The target is a YaiI/YqxD family protein from Eubacteriaceae, possibly a single domain of the full protein.

Target sequence: MKIIVDNDTTPRDQRKLCDTLSKECHIPAEGVSGLSSDDEHYKEDRRAQIAEILTLEDIVVTGDFELAQDLLPEALAVVSPEGIVITPANINTLLYERYLREKNPPKALSREAAARRHHDEIDRFTTILLDLIAPLDTTYYE

Starting binder, a 64-residue minibinder: PGLPAILATLMRLVKEGKSDEIVAIVNAEAESDNYTIVRVYLSKLKKAYPGVDFTLIDEAIAEN

The predicted pose of the binder on its target:
């Protein structure tokens, strides 16, 4: 099992959390970024890098829902930085909700509200990763 | 101590109802890179063990 992190869509705090889990729980973590300076090929380079190292035992972290959709049959789990487990059952809803937000962007949050939202996103993200790598099974803590 | 040992200790202390010792760990980890993980794990334990009183633990987290 390893954690593959899409650096291009994963905020710094989520990347730091993955690094902490990797170091402390001895789970390899690998960051991936697009290598092309060309916007048309940038996402394909990122996907190709992930495809070369991805196994069915691996967790992928990405905020790119199109990339997530492509990786769903090839990964153990795909997780968004906002703390959503992306599945075949929810991916179409997630894509639609993003489309609606793009058409009608929400109003900017106050500094306090934005900080609280970011804290809540980190907590949800941490919860999901702990569920995948350190479940509350009594046999796991032996 | 590493994070796996900290999490195992937190789980044991929750099962034993030793809130004061948990508070000591929360305060000790408050400035470490592990704090988000410790705080979230305690939230998971609270849900898993609803008969345990988390009042002191919740206060310690709110203060950090």
């Amino acid at each position: 099992m390893k954690i593959i992190v899409d650096n291009d869509t994963t905020p710094r705090d989520q990347r730091k959390l993955c690094d902490t889990l990797s170091k402390e729980c001895h789970i390899p973590a690998e960051g991936v970024s697009g290598l092309s300076s060309d916007d048309e090929h940038y996402k394909e380079d990122r996907r190709a890098q992930i495809a070369e190292i991805l196994t069915l035992e691996d967790i992928v972290v990405t905020g790119d829902f199109e990339l997530a959709q492509d990786l769903l049959p090839e990964a153990l789990a795909v997780v968004s930085p906002e703390g959503i487990v992306i599945t075949p059952a929810n991916i179409n809803t997630l894509l639609y909700e993003r489309y609606l937000r793009e058409k009608n962007p929400p109003k900017a949050l106050s500094r306090e509200a934005a900080a609280r939202r970011h804290h809540d996103e980190i907590d949800r993200f941490t919860t999901i990763l702990l569920d995948l790598i350190a479940p509350l099974d009594t046999t796991y803590y032996e | 101590p590493g994070l796996p040992a900290i999490l195992a200790t937190l789980m044991r202390l929750v099962k034993e109802g030793k809130s004061d010792e948990i508070v000591a760990i929360v305060n000790a980890e408050a400035e470490s890179d592990n704090y988000t993980i410790v705080r979230v794990y305690l939230s998971k334990l609270k849900k898993a063990y609803p008969g345990v009183d988390f009042t002191l633990i919740d206060e310690a987290i709110a203060e950090n």

The binding site is a face formed by two target helices and the loop that follows the second. Target L17, L21, L130 and L136 make a hydrophobic patch, bordered by threonines and by the acidic E24, D123 and D131. The starting binder lays its third helix across this face, while the beginning of its first helix rests against target E24.

Nothing here has been tested at the bench: the structures and all effects on binding are model predictions. Each step alters the current lead, meaning the best design so far, and is judged against it.

## Step 1: R39->H

The substitution R39->H, in the binder's third helix, is predicted to impair binding. In the starting design, R39 forms a salt bridge with target D123 and a hydrogen bond with target H119. With histidine there, the model cannot place the binder with confidence. Histidine is shorter and mostly uncharged at neutral pH, so it is probably a poor partner for the aspartate. The starting design remains the current lead.

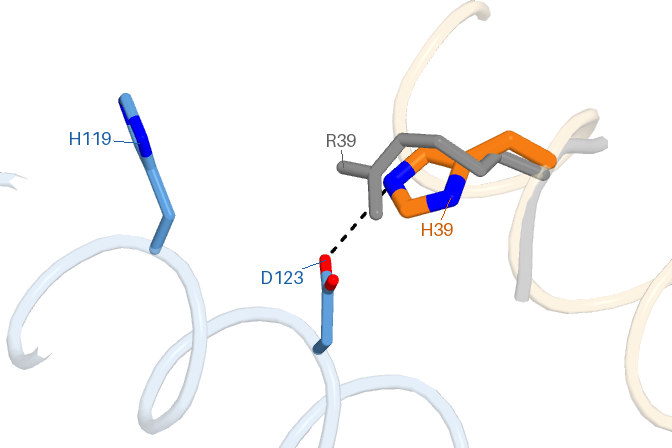
R39->H near target H119 and D123, with the old side chain in gray, the new one in orange and target residues in blue. Only one of the repeated predictions is pictured each time, with dashes for its possible hydrogen bonds; the discussion ignores those that don't recur across predictions.

## Step 2: G2->S + M11->Q

With G2->S + M11->Q, the modelled interface improves. Binder G2, in the loop before the first helix, only grazes target E24, and S2 makes no consistent contact. Within the first helix, M11 has no regular partner on the target, whereas Q11 lightly touches target L136. Binder P4 also comes to rest against target C25.

These small changes do not clearly explain the gain, and neither substitution can be credited alone. Both are carried forward in the new current lead.

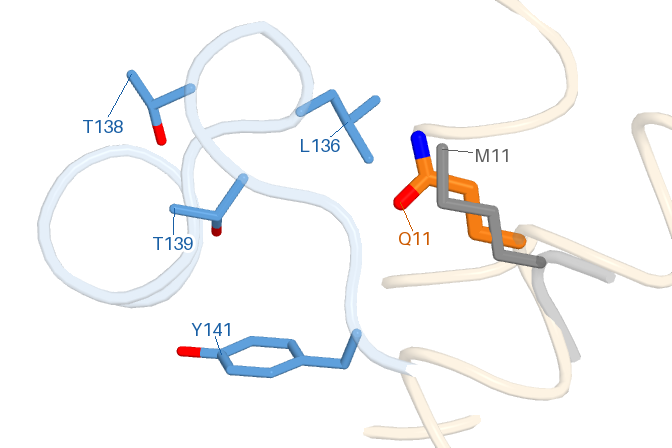
M11->Q shown with target L136, T138, T139 and Y141.

## Step 3: R39->Q

R39->Q makes the binder much less likely to bind, by the model. The arginine it removes from the third helix pairs with target D123 and H119, and no reliable binding pose emerges without it. Glutamine can donate hydrogen bonds but has neither arginine's charge nor its reach. As with histidine, the result suggests that polarity alone is not enough here. The substitution is dropped.

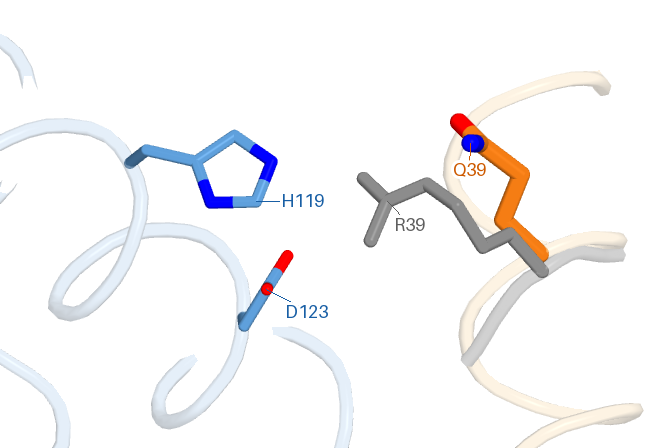
R39->Q beside target H119 and D123.

## Step 4: N34->Y + R39->K

The pair N34->Y + R39->K is computed to be unfavorable. Binder N34, in the loop before the third helix, brushes target T20 and E24, while R39 holds its links to D123 and H119. The variant's placement is too uncertain to assign new contacts.

Lysine keeps the positive charge but lacks arginine's flat guanidinium group, which can donate several hydrogen bonds at once. That could matter, but so could the bulky tyrosine, and this step cannot separate the two. Neither is kept.

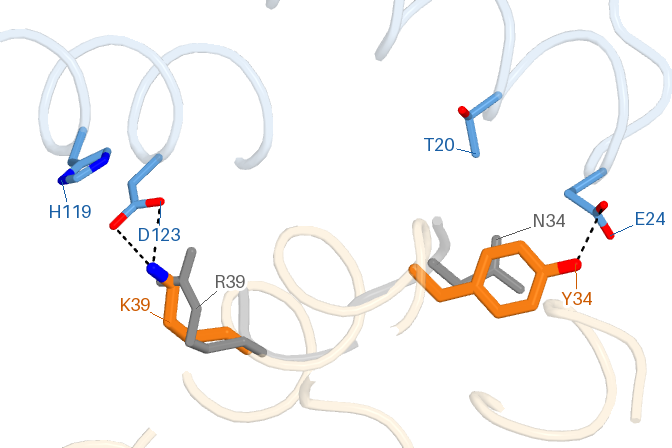
N34->Y + R39->K with target T20, E24, H119 and D123.

## Step 5: L3->Y

L3->Y, at the start of the binder's first helix, is expected to give a weaker binder. L3 lies against target E24, whose side chain offers a short nonpolar stretch beneath its charged tip. The tyrosine variant has no dependable pose. One reading is that a large, rigid ring fits this edge of the site less well than leucine does. The current lead keeps L3.

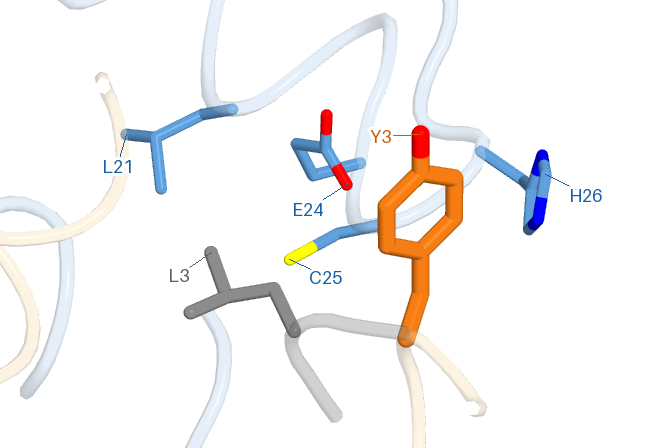
L3->Y laid onto the earlier design's pose, near target L21, E24, C25 and H26.

## Step 6: L7->A

The modelled interface deteriorates sharply with L7->A. Binder L7, in the first helix, makes only glancing contact with target L130, yet with alanine the model no longer settles on a binding arrangement. So light a contact does not explain so large an effect. The leucine may help hold the binder's own helices together, or fill space beside the hydrophobic patch that a methyl group leaves empty. L7 stays.

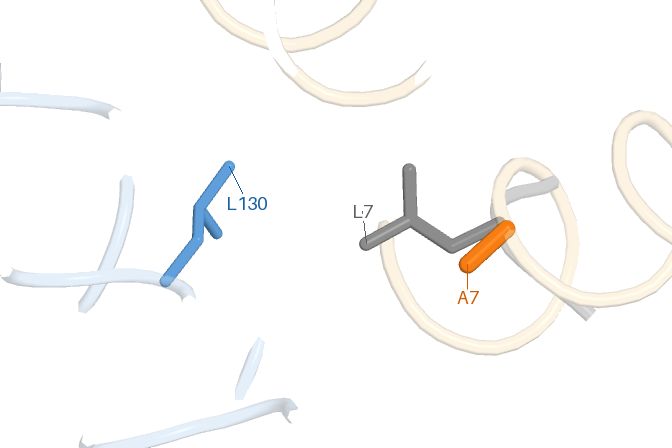
L7->A next to target L130.

## Step 7: D33->L

D33->L leaves the design less likely to bind, according to the model. Binder D33 sits in the loop leading into the third helix and just reaches target T20. The leucine variant cannot be positioned reliably, and the contacts offer little reason why. Aspartate often stabilizes turns by hydrogen bonding to nearby backbone, which leucine's side chain cannot do, so the cost may lie in the shape of the loop. The current lead is unchanged.

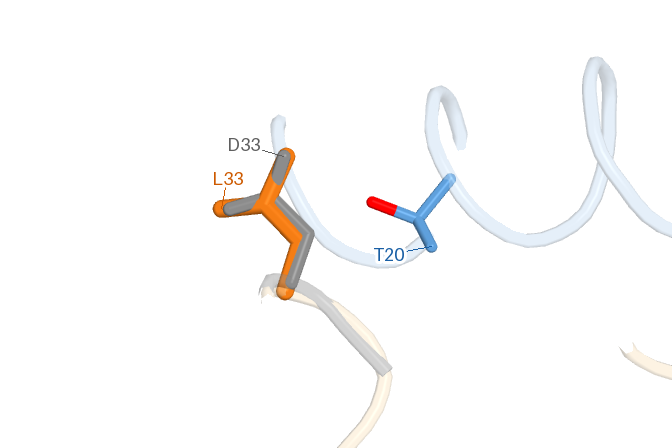
D33->L beside target T20.

## Step 8: V40->S

V40->S is predicted to impair binding severely. From the third helix, binder V40 nestles against target D123, T126, T127 and L130, in the middle of the site. With serine, the binder's position becomes uncertain. Valine's branched hydrocarbon suits the threonine methyl groups and the leucine around it. Serine probably leaves a gap and puts a hydroxyl where it is costly to bury. The valine is retained.

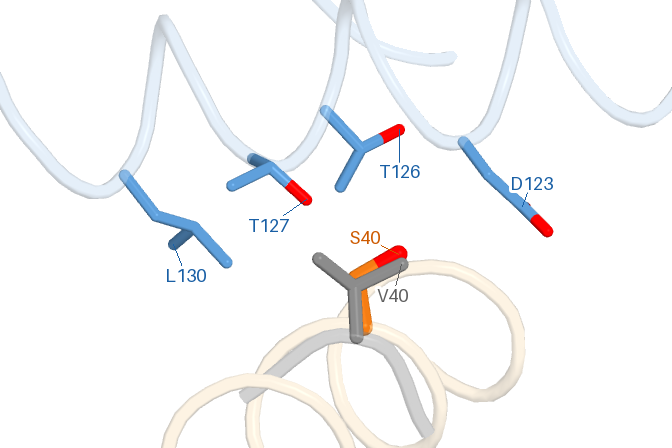
V40->S among target D123, T126, T127 and L130.

## Step 9: K15->Y

K15->Y, toward the end of the binder's first helix, is computed to be favorable. K15 makes only marginal contact with target Y140, whereas Y15 packs against both Y140 and Y141 at the target's C-terminal end. Binder Q11 also settles onto target L136 and D137, although binder K44 loses its contact with target L130.

An aromatic ring offers the two tyrosines a broad, rigid surface that a flexible lysine lacks, and this plausibly anchors the first helix. The variant becomes the current lead.

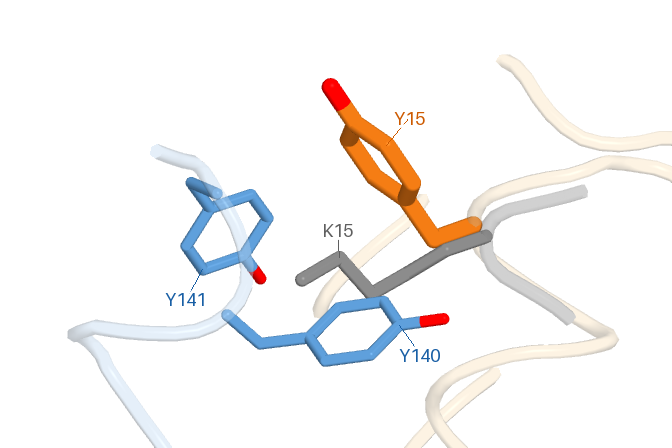
K15->Y with target Y140 and Y141.

## Step 10: Y49->V

With Y49->V, the design is expected to be a weaker binder. Binder Y49, in the loop after the third helix, leans on target Y141. V49 still reaches that residue, but binder Q11 and K44 both stop packing against target L136. The larger ring may therefore help seat this end of the binder, which shows why it pays to look beyond the substituted residue. Y49 remains in place.

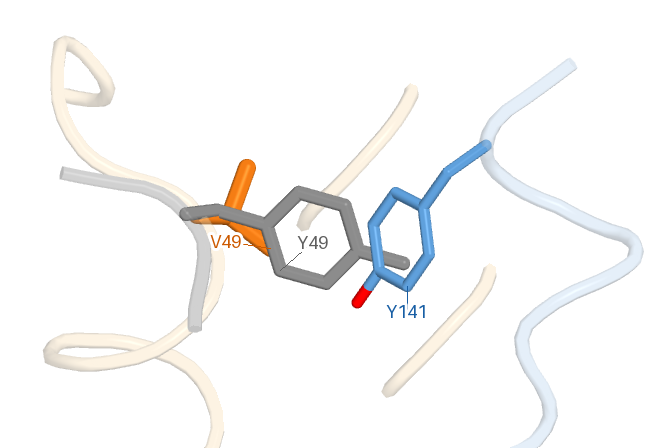
Y49->V next to target Y141.

## Step 11: L3->H + I37->N

The combination L3->H + I37->N is computed to be strongly unfavorable. In the current lead, L3 of the first helix rests on target E24, and I37 of the third sits among target L17, T20, L21 and L130. The model finds no convincing pose for the variant.

Asparagine would bring a polar amide into a largely hydrophobic cluster, a likely source of trouble. However, histidine may share the cost, since tyrosine at position 3 is also unfavorable. Both substitutions are discarded.

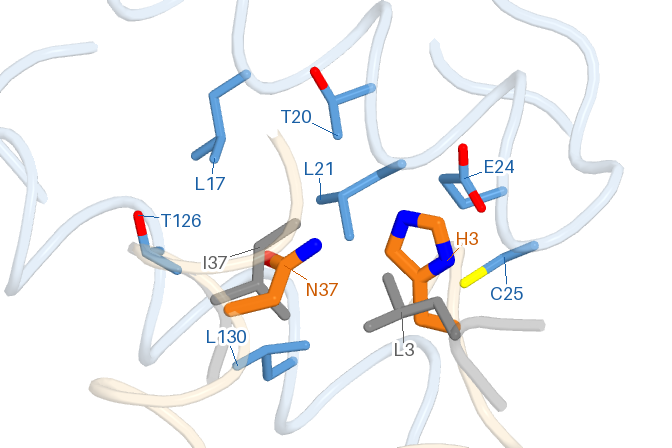
L3->H + I37->N laid onto the earlier design's pose, with target L17, T20, L21, E24, C25, T126 and L130.

## Step 12: A48->V

A48->V leaves predicted binding essentially unchanged. Binder A48, at the end of the third helix, only skims target L136, while the larger V48 packs against both L136 and Y141. At the same time, binder V40 loses its contact with target L130, and binder Y49 loses its contact with Y141. The extra bulk seems to redistribute the packing without improving it overall. The current lead keeps alanine.

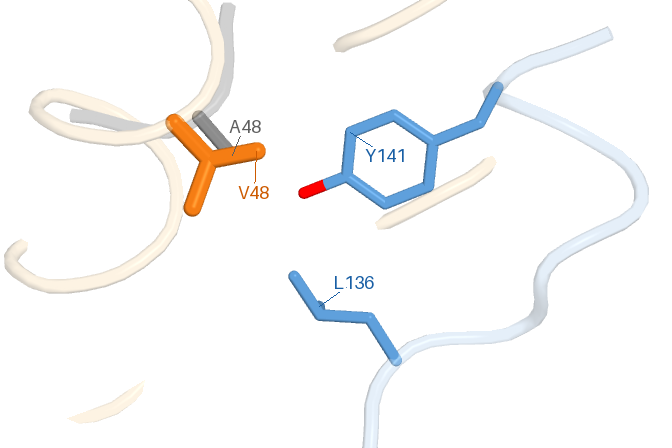
A48->V near target L136 and Y141.

## Step 13: P4->R + I37->E

After P4->R + I37->E, the design is far less likely to bind, by the model. Binder P4, early in the first helix, lies against target C25, and I37 fills the space among target L17, T20, L21 and L130. No trustworthy pose remains from which to read new contacts.

Burying a carboxylate among leucines is usually expensive, so this result and step 11 both fit a need for a hydrophobic residue at position 37. Neither isolates that position, though, and replacing the compact proline with a long arginine may also hurt. The pair is not carried forward.

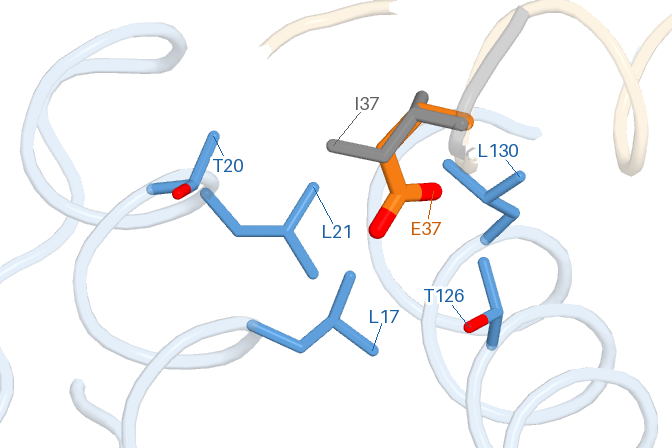
I37->E laid onto the earlier design's pose, among target L17, T20, L21, T126 and L130.

## Step 14: R12->V

R12->V, in the binder's first helix, is computed to be about neutral. R12 packs against target Y140, and V12 does the same. Since side chains so different in length and charge perform alike, this contact probably needs only some hydrocarbon surface beside the ring. R12 stays in the current lead.

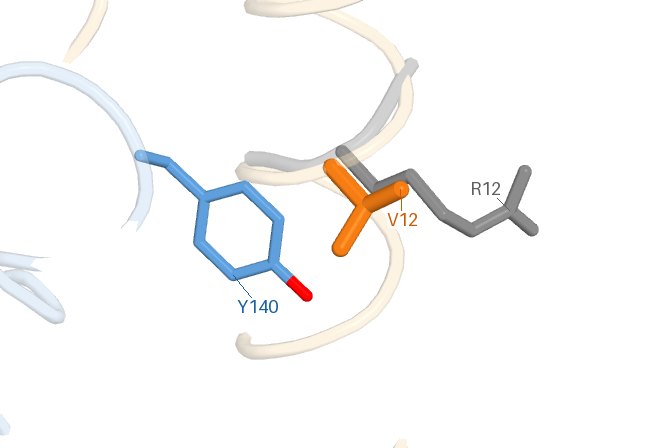
R12->V beside target Y140.

## Step 15: Y15->R

The modelled interface deteriorates with Y15->R. Binder Y15, in the first helix, contacts both target Y140 and Y141, but R15 reaches only Y140. Binder Q11 loses its packing on target L136 and D137, and binder R12 loses Y140. Binder K44 gains contacts with target T127 and L130, evidently too little to compensate.

Both lysine and arginine do worse than tyrosine here, which suggests that a ring seats this helix better than a long, positively charged chain. Y15 is kept.

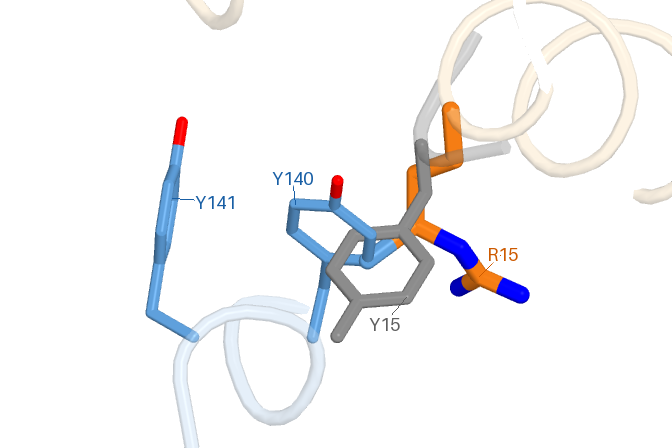
Y15->R with target Y140 and Y141.

## Step 16: N34->R

N34->R is predicted to improve binding greatly. From the loop before the third helix, binder N34 makes only faint contact with target T20 and E24, whereas R34 forms a salt bridge with E24. Arginine has the length to reach the glutamate and the opposite charge, which probably secures this edge of the interface. The tyrosine tried here in step 4 carries no such charge, although R39->K clouds that comparison. R34 is carried forward.

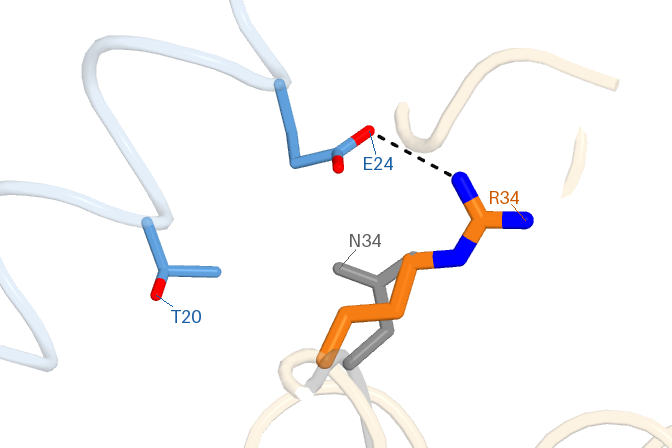
N34->R near target T20 and E24.

## What the target wants from a binder

The best design overall comes from step 16. It carries G2->S + M11->Q + K15->Y + N34->R, has a confidently modelled interface, and is expected to be a much stronger binder than the starting design.

Final binder: PSLPAILATLQRLVYEGKSDEIVAIVNAEAESDRYTIVRVYLSKLKKAYPGVDFTLIDEAIAEN

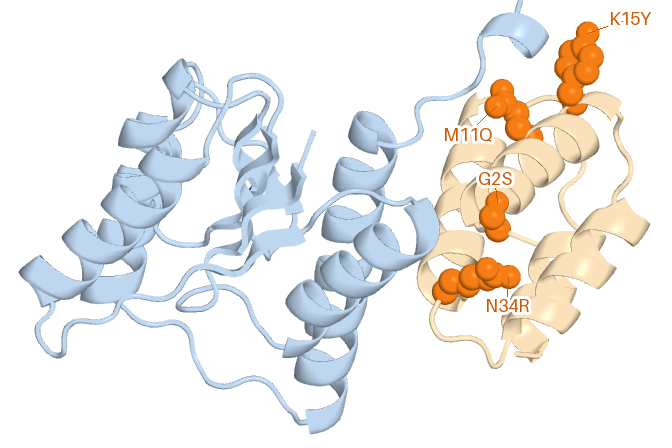
The whole final complex, with the target in pale blue, the binder in pale orange and the side chains that differ from the start as orange spheres.

The predictions favor a hydrophobic center supplied by the binder's third helix. I37 sits among target L17, T20, L21 and L130, V40 lies against D123, T126, T127 and L130, and Y41 covers L130 and L136. The case for a nonpolar side chain is direct at position 40, rests on paired substitutions at 37, and is untested at 41.

Around that center, they favor positive charges facing the target's acidic residues: binder R34 with E24, R39 with D123, and K44 with D131. Arginine is preferred at 34 and 39, while K44 is never varied.

The binder's first helix engages both ends of the site. At one end, L3 and P4 rest against target C25, with L3 also on E24. At the other, Q11 packs against target L136, D137 and Y140 and hydrogen bonds to the backbone of D137, while R12 and Y15 lie against Y140. The predictions favor an aromatic side chain at position 15, and they tolerate valine at 12 and, in the third helix, at 48.

They argue against putting polar or charged groups in the hydrophobic center, replacing R39, swapping L3 for a ring, or shrinking L7 or Y49. They also favor keeping D33, which, like L7, matters more in the model than its light contact with the target would suggest.